Side-chain substitutions in a minibinder against ribosomal RNA small subunit methyltransferase E

The target was ribosomal RNA small subunit methyltransferase E from Bacteroidota, with this sequence: MQLFYQPDIDDSQSEVHFDKEESRHLIRVLRKKVGDSLSVTDGKGGLFTVEVTLADDKRSQGRIVRVSKQAKPDATLEIGIAPTKLNDRMEWFLEKSTEIGIHTISPIICDRSERRILKLARMERIIVSAAKQSLKHIFPKIQDQLSFEEYIKKDWPVNTQLFIAHCGESPRKLLNDQLQTGRPVVVLIGPEGDFTPKEVDLALKVGFEPVSLGKSRLRTETAGIVACHLFNLANP

The starting design was an 81-residue minibinder with two helices: MATAEELIKHYEYIAELAQELAEEFENFAKRFREYVQTKDGGLRRHLRGYLKFLMRTIVRHKRALMYEMRRGEKELMKYLA

The site consisted largely of loops. One part included target residues H17 to K20, K58 and R59. Another ran from E114 to R122, including the hydrophobic I117 and L120, with D144 and Q145 nearby. All structures and outcomes described here were computed, and none was tested by experiment. Each variant was compared with the baseline, the best design up to that point.

The variant H10V, in binder helix 1, was predicted to bind far worse than the starting design. The histidine had rested against target I117, whereas with valine the binder could not be placed reliably. A short, branched side chain may have failed to reach I117, and valine also tends to suit helices poorly.

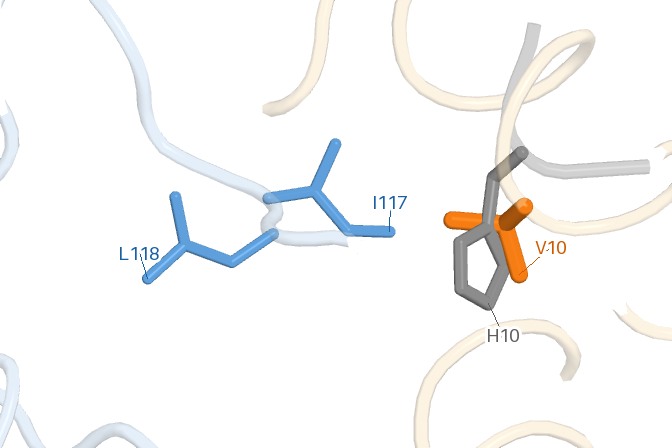
H10V laid onto the earlier design's pose near target I117 and L118, with the old side chain gray, the new one orange and target residues blue. Throughout, dashed lines are the polar contacts of just the one model drawn; the text follows the consensus of the predictions, so the two can differ.

With R31N, also in helix 1, the modelled interaction got stronger. The arginine had held its positive charge close to target R59, while the neutral asparagine formed a hydrogen bond with that residue. Exchanging repulsion for a polar contact probably outweighed the loss of a hydrogen bond from binder H46 to target R59 and of packing between binder E68 and target A121. R31N became part of the baseline.

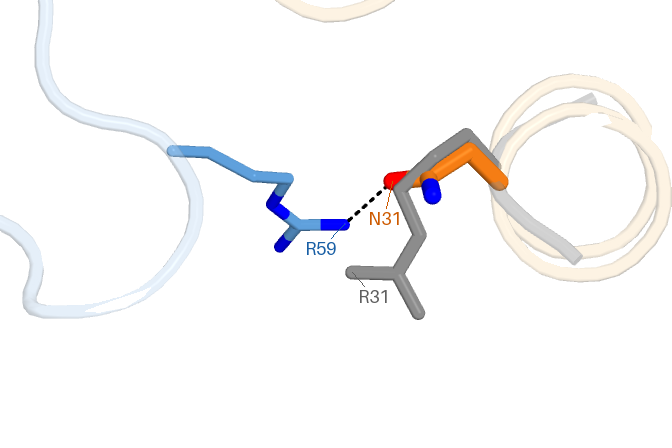
R31N beside target R59.

E75L, in helix 2, was expected to give a much weaker binder. Both glutamate and leucine lay against target I117, but binder L7 lost its contact with I117, and binder E68 lost its hydrogen bonds to the backbone of target L120 and A121. The cost therefore seemed to arise elsewhere in the interface, even though leucine looked like a natural partner for isoleucine.

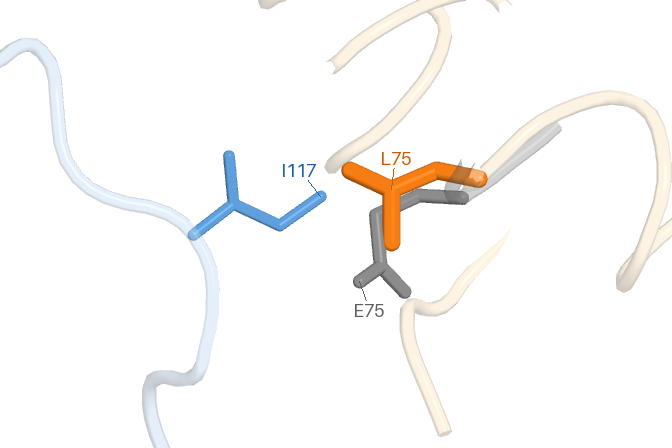
E75L beside target I117.

The helix 2 variant G49S was predicted to bind worse. Glycine had only grazed target H17, and serine made hydrogen bonds to target E15 and H17. These added contacts did not explain the result, although in general a new hydrogen bond must repay the cost of separating its partners from water.

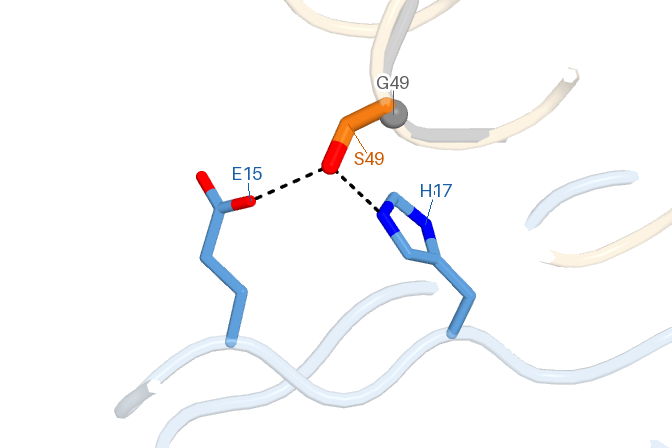
G49S with target E15 and H17.

A2R, in the loop at the binder's N terminus, made the modelled interaction much weaker. Alanine had sat against target I117, while arginine merely brushed target E114. Binder E6 gained packing against I117, but this apparently did not replace the fit of the small nonpolar residue.

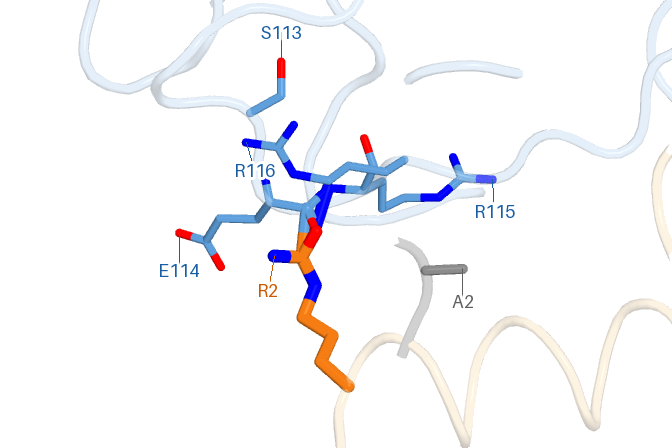
A2R with target S113, E114, R115 and R116, the old binder laid onto the new pose.

Y50D, in helix 2, was expected to be a far weaker binder. The tyrosine had packed against target H17 and R59 and hydrogen-bonded to the backbone of target K58. No dependable binding arrangement emerged with aspartate. A negative charge near these basic target residues was probably a poor substitute for the reach and broad face of the ring.

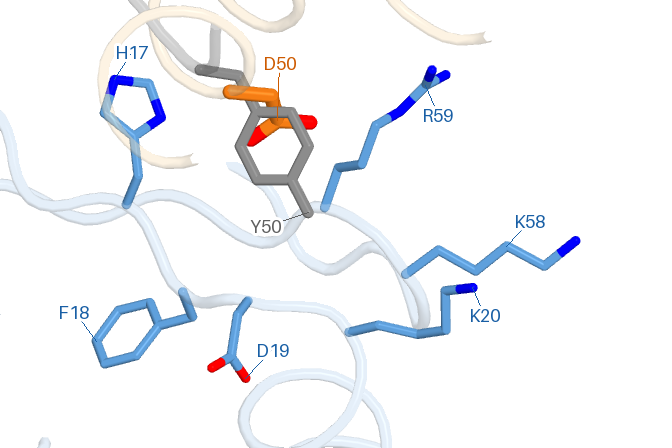
Y50D laid onto the earlier design's pose, with target H17 to K20, K58 and R59.

Predicted binding was far worse with L17W, in helix 1. Leucine had made only glancing contact with target R125, and the tryptophan variant had no well-defined position on the target. Losing so light a contact hardly explained the outcome. The bulky indole may have crowded the interface or disturbed the binder's own helices.

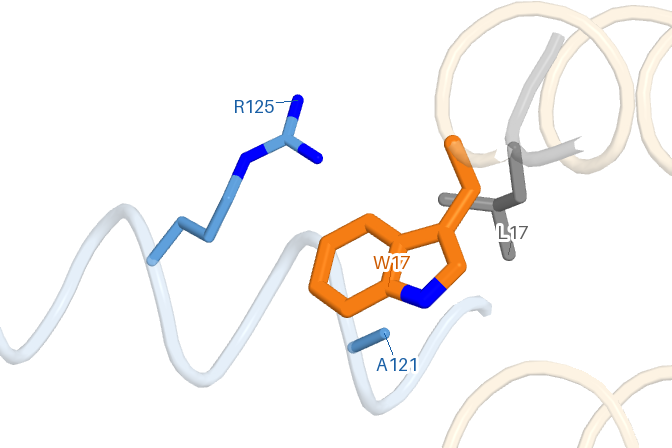
L17W near target A121 and R125.

The modelled interaction got weaker with F53H, in helix 2. Phenylalanine had covered target H17, F18 and D19. Histidine stayed against H17 and D19 and added a hydrogen bond to the H17 backbone, but lost F18. Although binder E68 regained packing with target A121, the result suggested that this patch preferred the larger, less polar ring.

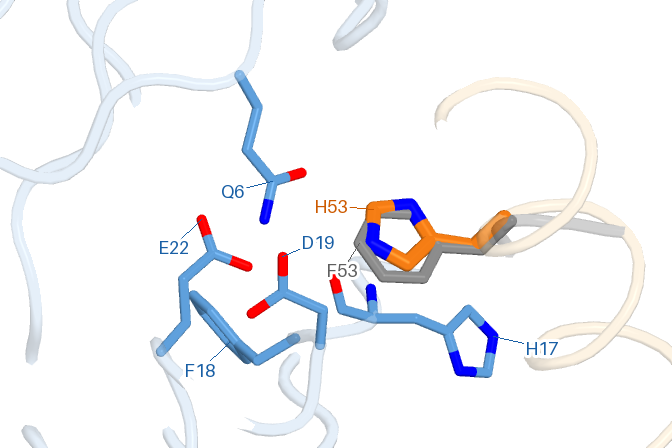
F53H with target Q6, H17, F18, D19 and E22.

N31D, in helix 1, was predicted to bind far worse. Asparagine had hydrogen-bonded to target R59, and with aspartate the binder's placement became uncertain. Simple charge pairing would have suggested a salt bridge, so the contacts left this result unexplained. Of the side chains tried here, the neutral amide fared better than either charged one, and the baseline still carried R31N alone.

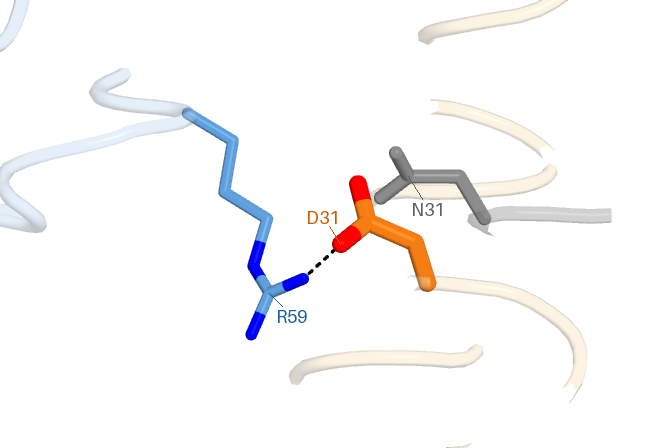
N31D beside target R59.

Y67R, in helix 2, was expected to be a stronger binder. Tyrosine had lain against target L120 and D144. Arginine kept the L120 contact and formed a salt bridge with target E124, probably because it combines a long aliphatic stem with a charged tip. Nearby, binder E68 gained packing with target L120 and A121, as did binder R71 with target I117. Binder K30 also no longer sat close to the like charge of target K58. Y67R joined R31N in the baseline.

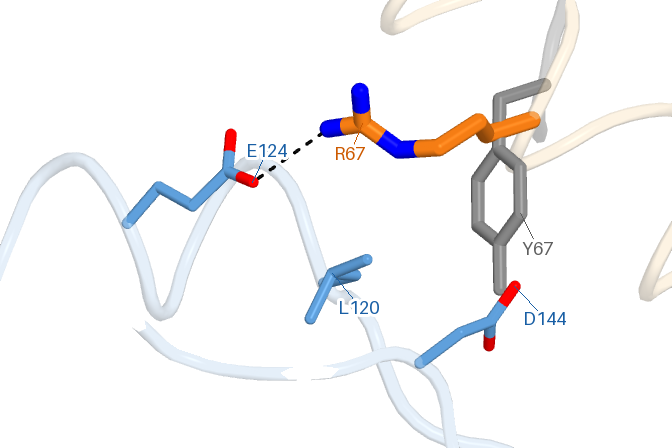
Y67R with target L120, E124 and D144.

R71L, one turn along helix 2, was predicted to bind better. Arginine had packed against target I117 and Q145, hydrogen-bonded to the backbone of target L118 and formed a salt bridge with target D144. Leucine retained only the packing. However, binder R67 took over the salt bridge to D144 and gained a hydrogen bond to the backbone of target I142, while binder Y13 lost its packing with target R122. Leucine plausibly suited the hydrophobic I117 while leaving D144 free for R67. R71L was carried forward as well.

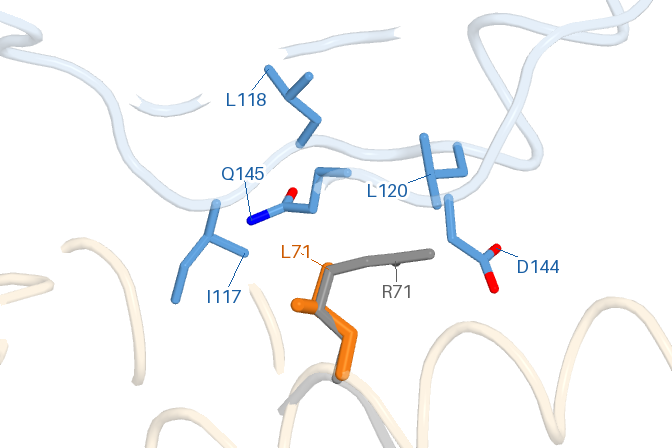
R71L with target I117, L118, L120, D144 and Q145.

With E6W, in helix 1, the modelled interaction got much weaker. Glutamate had hydrogen-bonded to the backbone of target R116 and I117, and no trustworthy complex was obtained with tryptophan. An indole cannot accept hydrogen bonds as a carboxylate does, so the substitution likely removed an anchor on this loop.

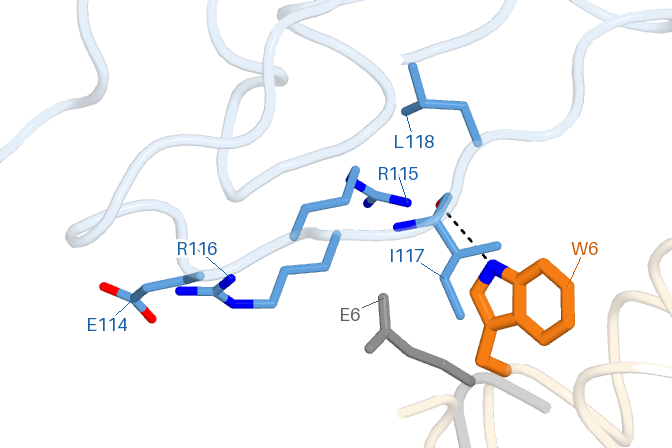
E6W near target E114 to L118.

K9E, in helix 1, left predicted binding about the same. Lysine had no consistent partner on the target. Glutamate formed salt bridges with target R115 and K119 and lay against K119, while binder Y13 recovered its packing with target R122. Competition from water may have offset these gains, and the substitution was not kept.

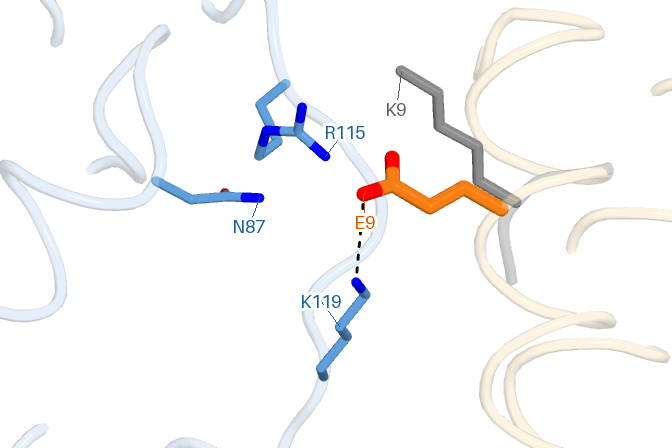
K9E with target N87, R115 and K119.

The helix 1 variant N27E was expected to bind about as well as the baseline. Asparagine had made no lasting target contact, whereas glutamate paired with target K20. Such a salt bridge may add little if it is exposed to solvent. The baseline retained N27.

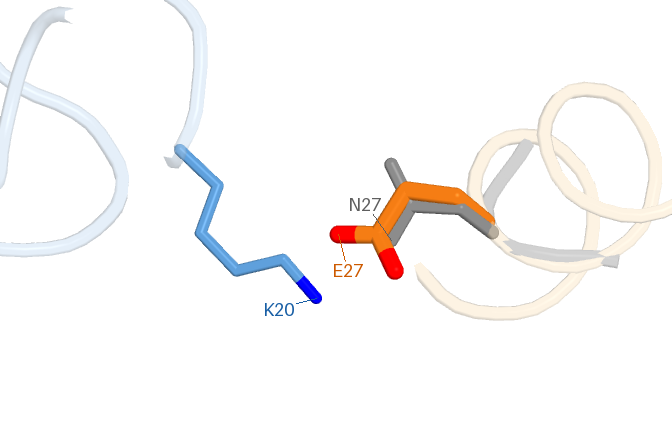
N27E beside target K20.

The modelled interaction was essentially unchanged by T57K, in helix 2. Threonine had not engaged the target consistently, while lysine lay along target D19 and formed a salt bridge with it. Restraining and partly desolvating a flexible lysine may have cost about what the pairing returned. T57K was not adopted.

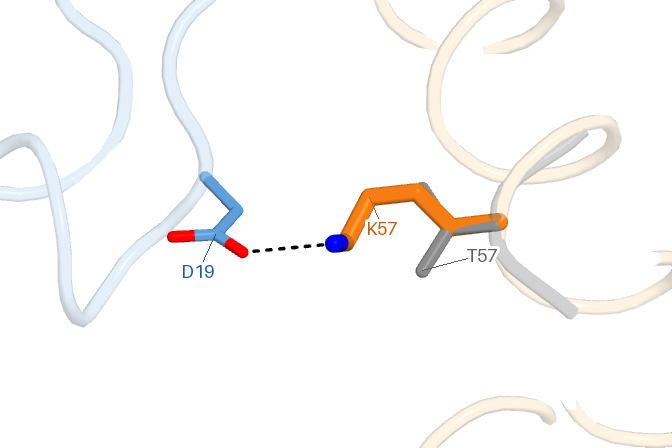
T57K beside target D19.

The best design overall carried R31N, Y67R and R71L. It had a confidently modelled interface and was predicted to bind far better than the starting design.

Its sequence was: MATAEELIKHYEYIAELAQELAEEFENFAKNFREYVQTKDGGLRRHLRGYLKFLMRTIVRHKRALMREMRLGEKELMKYLA

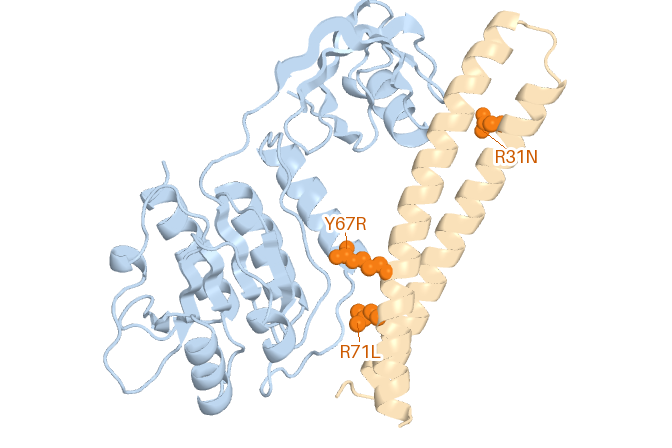
The whole final complex, with the target pale blue, the binder pale orange and the side chains of R31N, Y67R and R71L as orange spheres.

Around target I117, the predictions favored a binder with a small A2, a carboxylate at position 6 to hold the target backbone, and packing from L7, H10, L71 and E75. Beside this cluster, they favored arginine at binder position 67 to span target L120, E124 and D144, with binder E68 hydrogen-bonded to the neighboring target backbone. Around target H17 and R59, they favored the binder's aromatic Y50 and F53, glycine at position 49 and a neutral amide at position 31.

The predictions argued against shrinking the binder's rings at positions 10, 50 and 53, placing bulky residues at 2, 6 or 17, and using leucine at 75 or either arginine or aspartate at 31. Extra salt bridges from positions 9, 27 and 57 made little predicted difference, so the predictions favored refining positions already at the interface over adding new charge pairs.